Biochemist: The target is an (S)-ureidoglycine aminohydrolase cupin domain-containing protein: MNVPGLADADLEPEPLDPEQIVSGDPVVTGKVLWESPDSRQIRGIWQITPGVVTDTEANELFVVVSGRATIEVEGGQVLEVGPGDACVLREGDRTRWTVHETLRKAYHISL

The starting antibody Fv, numbered sequentially along each chain, is: VH: QVQLVQSGAEVKKPGSSVKVSCKASGGISYSSRLHWVRQAPGQGLEWIGRISLAMDRTNYNQKFKGRATITADKSTSTAYMELSSLRSEDTAVYYCARGRNMLHLDLGYWGQGTLVTVSS VL: QIQLTQSPSSLSASVGDRVTITCSASSSALNLYWYQQKPGKAPKAWIYYTSILQSGVPSRFSGSGSGTDYTLTISSLQPEDFATYYCQQDDRPLYTFGGGTKVEIK

Modelled complex:
């Protein structure tokens, strides 16, 4: 499957659990491009508008298509991510995302 | 919070078909997976199959392959399970169920169940 | 396809007793899940990923196990714990349930 123009792909609402929202009014959208037959591998596009949110992560590789965020991982690591950056998150990582500019990423998640 | 509301009870003759519906009040996203599980009177739970909406992919318990058909209509937020060539052993409560989100493979939300009675 | 055997099929116990239910898989399972079902009701997700309690599940419940052998334990049985408990696994992507264990209060 080919998705030319990732920056312009149409996305659908994927709202966060309200408890994940620390501040602002972030809007989450996404699109699942592929899911393995056993549902343990998922590939897609995800987007979040500015705000501060928390999450518990799965094993994930993502590449930032556009936007900027600071990701604080519990245990001291702080990541500054922007266009063209790749980021690896591990299952169970507790994160705090401060989204500075609407961030769109392409990802692979393994469960 | 997702609520799964199923169609009403049905009485069917042997050899006929039944189609049970399951409407998700919070909508069905393409990241959703919808399952069907049945329970005969006094018996345990039996998985029938599922649909992955992202891939429009179905998987069936081999026991029901050829008789069960699982579909979904995102525009109406409704999933369906059709079982053909009914016989008395198919008398059961039929449940729809789904995971809490795409990262959960267990069945976190369940419909109220639909009793299907197959008798002459 | 993985077969799940629950033991015992039923049990009776007094309030306050420690109750253990077993679920044995015919081959190694990746994840095991537990459901509680009361008469006339749909099952409720109870324990996921072997040992993690669903929201609202009392802390007297615990799950453990790996490979082929799994348990659900109730440390001090309460009257509201009367139910049938089912284990379930995902055999990629074929789901199977155990036969159930009915817990009755004496």
């Amino acid at each position: 499957m080919n998705v030319p123009g990732l920056a312009d792909a149409d996305l659908e609402p994927e709202p966060l659990d309200p408890e994940q929202i620390v501040s602002g009014d972030p809007v989450v959208t996404g699109k699942v491009l592929w899911e393995s037959p056993d549902s343990r591998q998922i590939r897609g596009i995800w987007q979040i508008t500015p705000g501060v949110v928390t999450d518990t992560e799965a094993n994930e590789l993502f590449v930032v298509v556009s936007g900027r965020a600071t990701i604080e991982v519990e245990g001291g690591q702080v990541l500054e991510v922007g266009p063209g950056d790749a980021c690896v998150l591990r299952e169970g990582d507790r994160t705090r995302w401060t989204v500075h500019e609407t961030l769109r990423k392409a990802y692979h998640i393994s469960l | 919070q997702v609520q799964l509301v199923q169609s009403g009870a049905e009485v069917k003759k042997p050899g006929s078909s039944v189609k049970v519906s399951c409407k998700a009040s919070g909508g069905i996203s393409y990241s959703s997976r919808l399952h069907w599980v049945r329970q005969a009177p006094g018996q345990g739970l039996e998985w029938i199959g599922r649909i992955s909406l992202a891939m429009d992919r179905t998987n069936y318990n081999q026991k029901f392959k050829g008789r069960a058909t699982i579909t979904a209509d995102k525009s109406t937020s409704t999933a369906y399970m059709e079982l053909s060539s009914l016989r008395s052993e198919d008398t059961a409560v039929y449940y729809c169920a789904r995971g809490r989100n795409m990262l959960h493979l267990d069945l976190g939300y369940w419909g109220q169940g639909t009793l299907v009675t197959v008798s002459s | 396809q993985i077969q799940l055997t629950q033991s015992p099929s039923s049990l009776s116990a007094s309030v306050g007793d420690r109750v253990t239910i077993t679920c044995s898989a015919s081959s190694s399972a990746l994840n095991l899940y537990w459901y509680q079902q009361k008469p006339g009701k749909a099952p409720k997700a109870w324990i996921y990923y072997t040992s993690i309690l669903q929201s609202g599940v009392p802390s007297r419940f615990s799950g453990s196990g790996s490979g082929t052998d799994y348990t659900l334990t109730i440390s001090s049985l309460q009257p509201e714990d009367f139910a049938t408990y089912y284990c379930q696994q995902d055999d990629r992507p074929l789901y199977t349930f155990g036969g159930g264990t009915k817990v009755e209060i004496k």

Where do they meet?

Structural biologist: Mainly along the target's V32–E35 strand and the following loop to R40. Binder residues are called heavy or light; all others are the target's. The structures and the direction of every binding change are computed, without experimental confirmation.

Biochemist: What about heavy R33->T, heavy R50->S, heavy S52->H and light D90->Q?

Structural biologist: Heavy R33 and heavy S52 hold E35, both arginines hydrogen-bond to S39, and light D90 pairs with R40. Computed binding goes down sharply. No reliable pose emerges, plausibly because so many polar links change together.

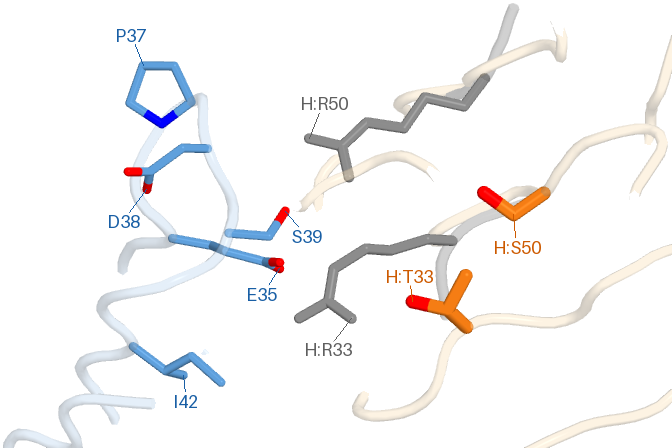
Heavy R33->T and heavy R50->S near E35 and S39, with old side chains gray, new ones orange and target residues blue. Only one of the repeated predictions is pictured each time, with dashes for its possible hydrogen bonds; the text follows the consensus of the predictions, so the two can differ.

Biochemist: And heavy R33->Q, heavy S52->H, heavy L103->M and light L30->D?

Structural biologist: Besides the E35 partners, this replaces leucines touching I109, L111 and R40. Computed binding goes far down, leaving the placement uncertain. Losing the charge opposite E35 may contribute.

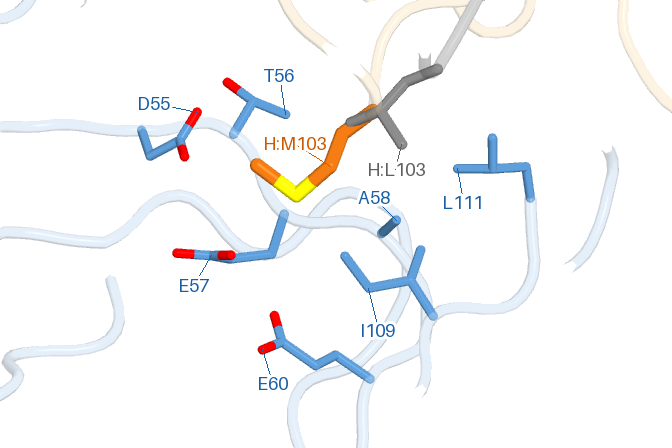
Heavy L103->M near A58, I109 and L111.

Biochemist: How about heavy R33->L, heavy S52->G, heavy A54->T and light L30->W?

Structural biologist: The first two originals hold E35; the others touch V32 and R40. Again computed binding goes down steeply, without a dependable structure. Neither leucine nor glycine offers E35 a side-chain hydrogen bond, a possible cause.

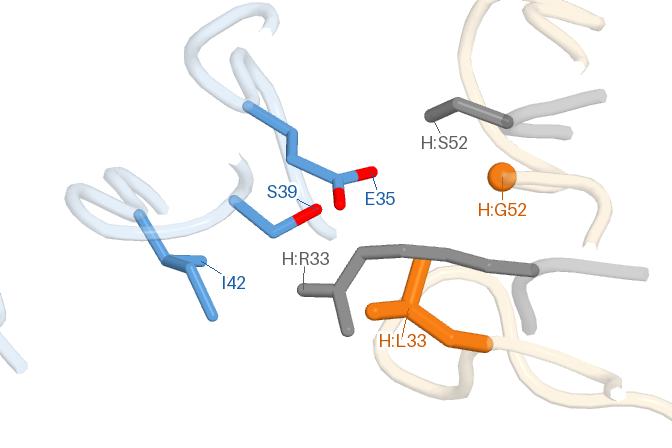
Heavy R33->L and heavy S52->G near E35 and S39.

Biochemist: What does heavy Y30->D do?

Structural biologist: The tyrosine only grazes E12. Computed binding goes up, making this candidate the incumbent, our best so far. Aspartate gains a backbone hydrogen bond with E12, and heavy M102 reaches Y107. These gains may outweigh the repulsion between neighboring acids.

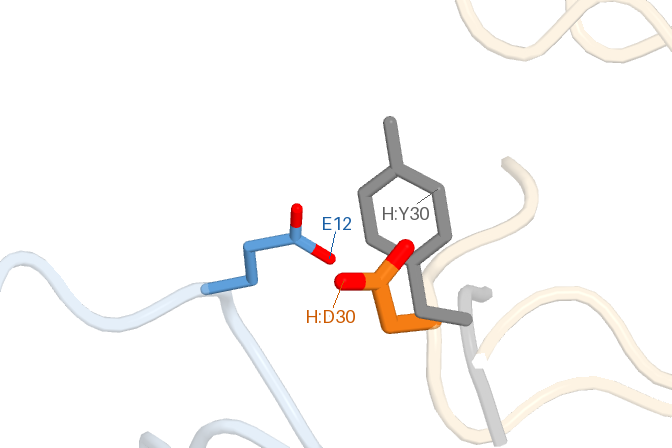
Heavy Y30->D beside E12.

Biochemist: Take heavy D30->Y, heavy R57->M, heavy L105->F and light R92->Y.

Structural biologist: Heavy D30 meets E12, heavy R57 hydrogen-bonds to the E35 and S36 backbone, heavy L105 touches R40 and L111, and light R92 touches D38. Computed binding goes down. Light Y92 spreads across D38–R40, but methionine keeps only the packing against P37. The missing backbone bonds may matter.

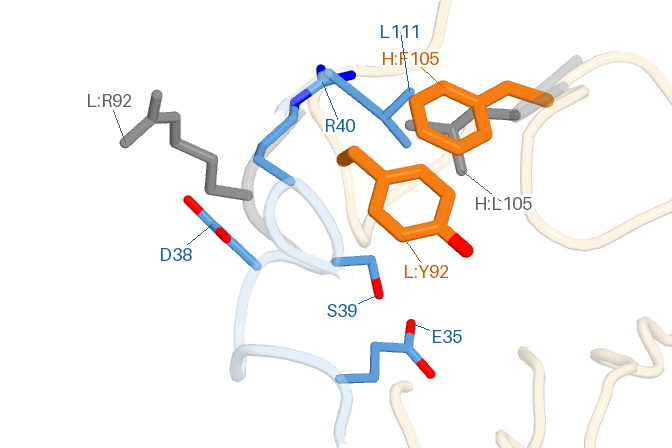
Heavy L105->F and light R92->Y near D38, R40 and L111.

Biochemist: What about heavy M102->P with heavy L105->V?

Structural biologist: Methionine lies against I42 and Y107, leucine against R40 and L111. With this pair, computed binding goes down. Proline meets V32 instead and valine merely brushes L111, suggesting insufficient reach.

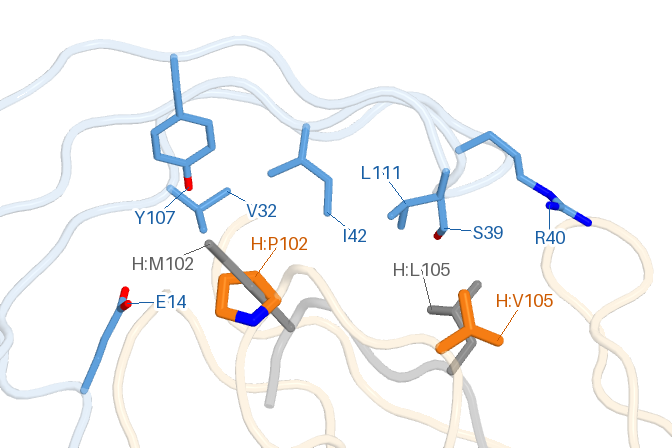
Heavy M102->P and heavy L105->V near V32, Y107 and L111.

Biochemist: And heavy M55->F?

Structural biologist: This methionine rests on W34 and E35. Computed binding goes down. The ring adds L33, but heavy R33 loses its E35 salt bridge and S39 hydrogen bond, so the bulk may displace neighboring contacts.

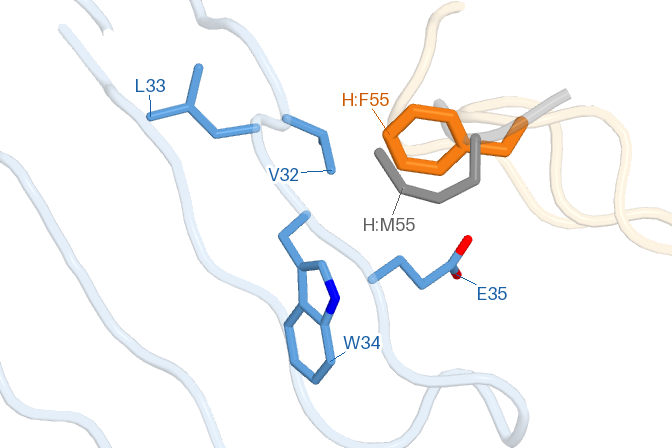
Heavy M55->F beside L33, W34 and E35.

Biochemist: How do heavy S31->R and heavy S52->R fare?

Structural biologist: The first serine skims E14 and V32; the second hydrogen-bonds to E35. Computed binding goes down a long way, with no trustworthy pose. Despite the acidic surroundings, arginine may simply not fit.

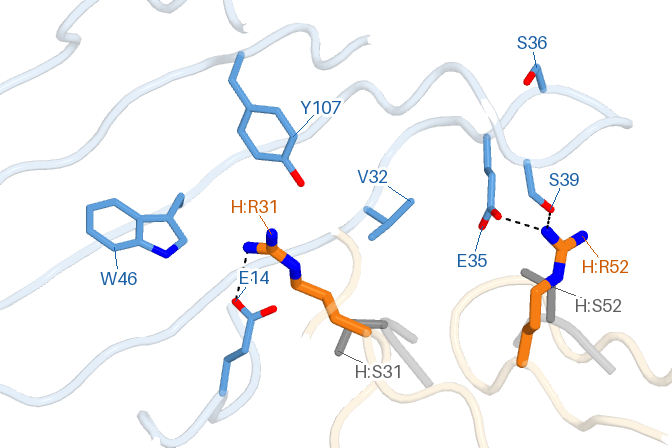
Heavy S31->R and heavy S52->R near E14, V32 and E35.

Biochemist: Consider heavy S52->Y, heavy R57->A, heavy M102->V and light D90->Y.

Structural biologist: The originals engage E35–P37, I42, Y107 and R40. Computed binding goes down heavily, and the new contacts are unresolved. Every such collapse so far replaces heavy S52, which implicates it, though never in isolation.

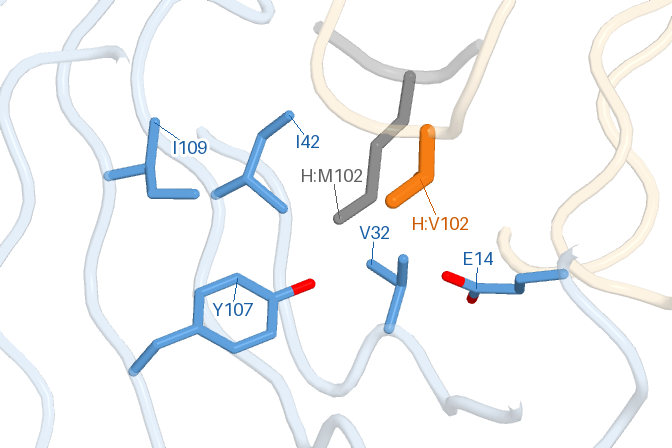
Heavy M102->V near I42 and Y107.

Biochemist: What happens with heavy R50->T?

Structural biologist: Arginine hydrogen-bonds to S39 and the P37 backbone. Without it, computed binding goes down. Threonine makes no lasting contact, probably being too short, and heavy R33 also releases S39.

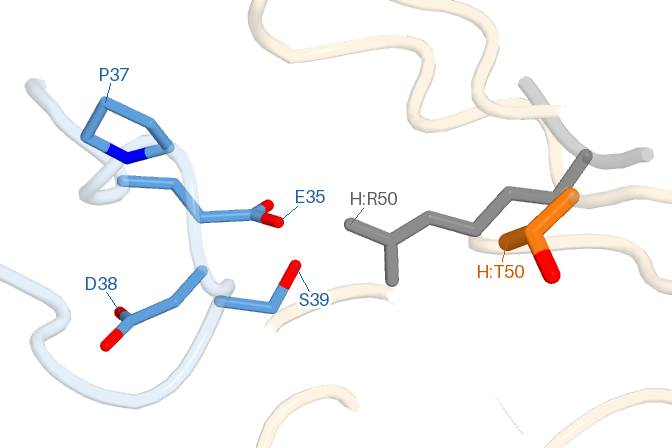
Heavy R50->T near P37, D38 and S39.

Biochemist: And heavy L34->I, heavy M55->F, light L30->R and light I52->L?

Structural biologist: Heavy M55 touches W34 and E35, and light L30 touches R40; the other two lack stable contacts. Computed binding goes up, and all four replacements enter the incumbent. Phenylalanine adds L33, light L52 brushes T56, G92 and R94, and heavy I34 stays uninvolved. Light R30 sits near the similarly charged R40. Since phenylalanine alone did worse, its companions presumably matter, but these contacts don't explain how.

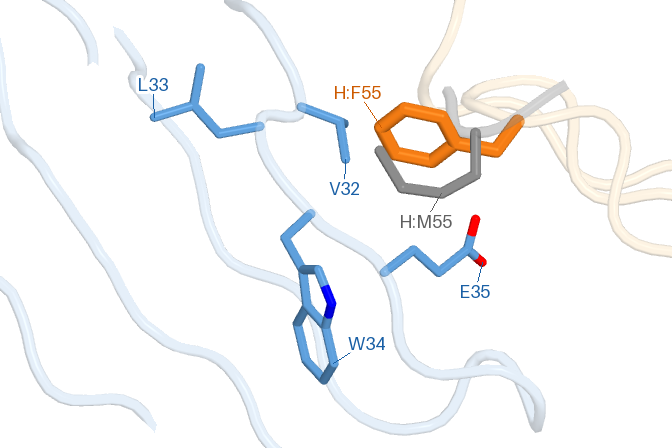
Heavy M55->F alongside V32 through E35.

Biochemist: What about heavy L103->G?

Structural biologist: Leucine contacts A58 and I109. Computed binding is about level, so the incumbent stays. Glycine scarcely reaches A58 and L111; either that packing is dispensable or gains elsewhere compensate.

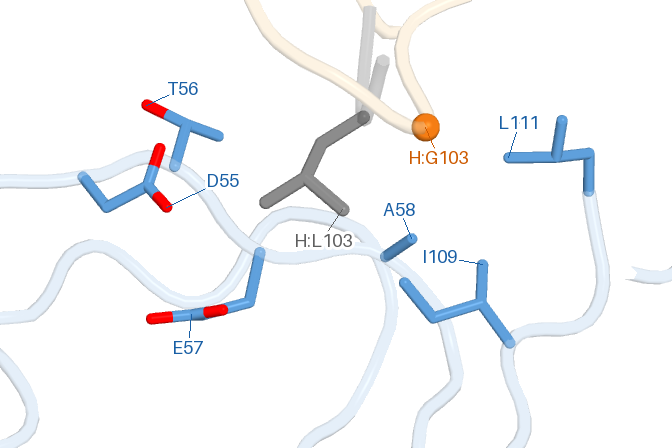
Heavy L103->G near A58, I109 and L111.

Biochemist: Take heavy R100->K with light D91->L.

Structural biologist: Arginine forms salt bridges with D17 and E19, while aspartate grazes R40. Here computed binding goes up, and both are kept. Lysine lies against D17 and Q20, leucine still grazes R40, and heavy R50 gains a bond to the D38 backbone. Yet salt bridges disappear, including light D90's with R40, so the reason is unclear.

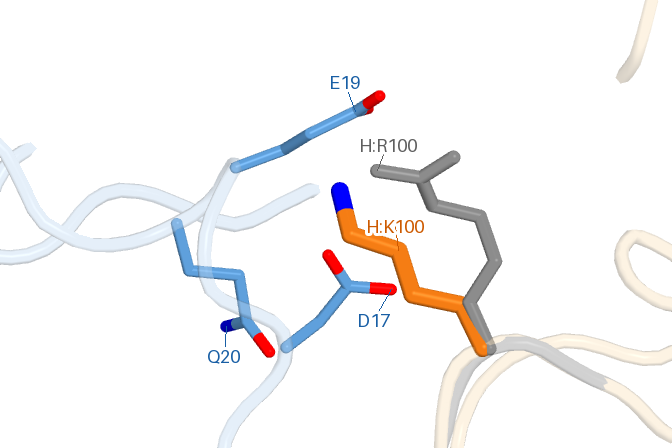
Heavy R100->K near D17, E19 and Q20.

Biochemist: How about heavy S29->T with heavy M102->L?

Structural biologist: Serine skims P13 and E14; methionine contacts I42 and Y107. Computed binding goes down. Threonine remains peripheral, while leucine keeps I42 but loses Y107, possibly the costly change.

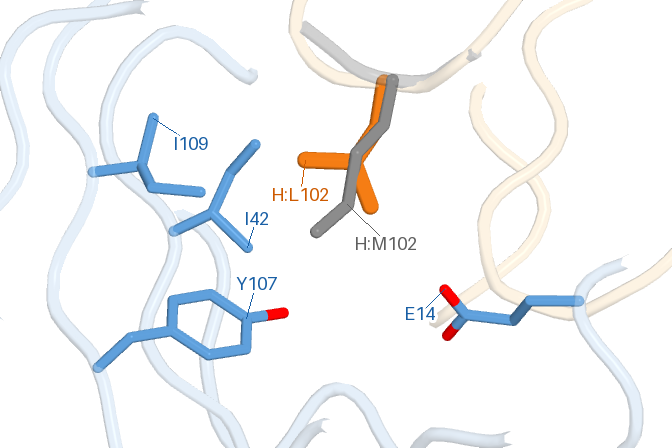
Heavy M102->L near I42, Y107 and I109.

Biochemist: And heavy S29->T with heavy H104->R?

Structural biologist: That serine is marginal, whereas histidine hydrogen-bonds to D55. Computed binding hardly moves, and neither is kept. Threonine brushes P13 and arginine finds no consistent partner, suggesting the D55 bond contributes little.

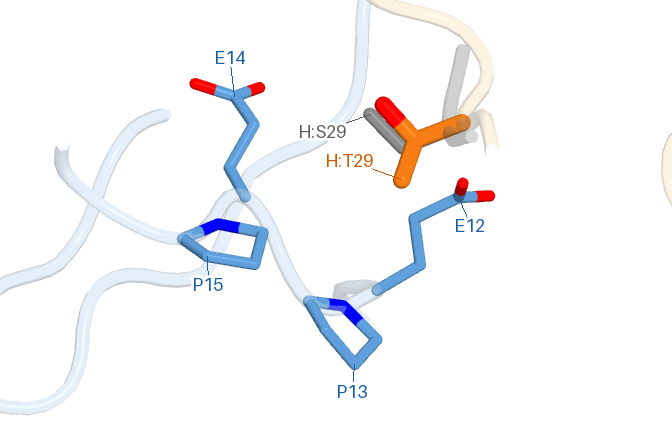
Heavy S29->T near P13 and E14.

Biochemist: What does heavy G108->A do?

Structural biologist: Glycine has no persistent target contact. Computed binding goes down. Alanine has none either, but heavy K100 leaves D17, so the methyl group may alter the loop's shape.

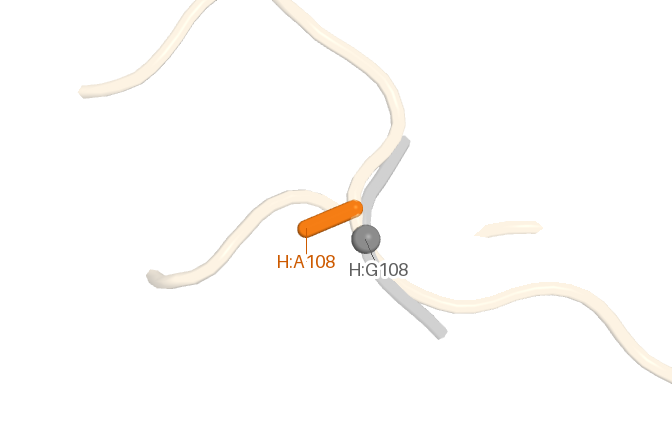
Heavy G108->A, with no target residue close enough to draw.

Biochemist: Consider heavy S31->T with heavy Y109->N.

Structural biologist: Serine rests against E14, and tyrosine hydrogen-bonds to D17. For this candidate, computed binding goes down. Threonine retains E14, but the shorter asparagine misses D17, the likelier cause.

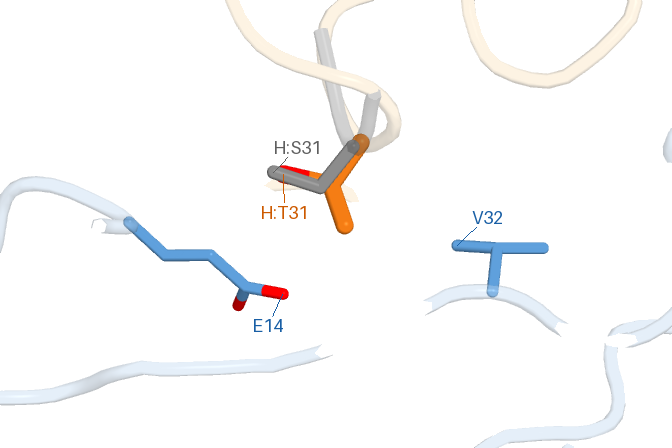
Heavy S31->T near E14 and V32.

Biochemist: And heavy M102->L by itself?

Structural biologist: Methionine spans I42 and Y107. Computed binding goes down. Leucine makes only glancing contact with those, I109 and L111, suggesting that a branched chain fits less well than a long, flexible one.

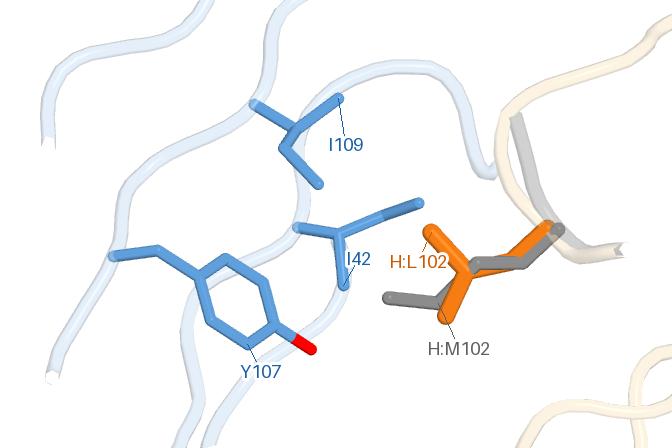
Heavy M102->L beside I42, Y107 and I109.

Biochemist: Which design is best overall?

Structural biologist: The incumbent, with heavy Y30->D, L34->I, M55->F and R100->K, plus light L30->R, I52->L and D91->L. Its computed binding is far above the start's, and its interface is predicted with moderate confidence. Its sequence is: VH: QVQLVQSGAEVKKPGSSVKVSCKASGGISDSSRIHWVRQAPGQGLEWIGRISLAFDRTNYNQKFKGRATITADKSTSTAYMELSSLRSEDTAVYYCARGKNMLHLDLGYWGQGTLVTVSS VL: QIQLTQSPSSLSASVGDRVTITCSASSSARNLYWYQQKPGKAPKAWIYYTSLLQSGVPSRFSGSGSGTDYTLTISSLQPEDFATYYCQQDLRPLYTFGGGTKVEIK

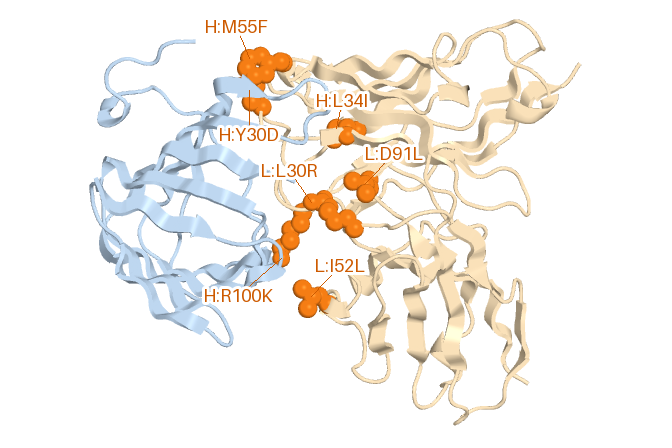
The final complex, with the target pale blue, the binder pale orange and side chains differing from the start as orange spheres.

Biochemist: So what does this target want?

Structural biologist: The predictions favor a polar network along E35–S39: arginines at heavy 33, 50 and 57, and a small hydrogen-bonding serine at heavy 52, although only heavy 50 is tested alone. They also favor flexible methionine at heavy 102 against I42 and Y107, aspartate over tyrosine at heavy 30, glycine at heavy 108, and probably tyrosine at heavy 109 to reach D17.

Phenylalanine at heavy 55 is favored only in combination, and lysine at heavy 100 is supported only alongside light L91. Heavy 103 and 104 appear tolerant. The predictions argue against shortening or branching heavy 102 and, above all, against combinations that disturb the partners of E35.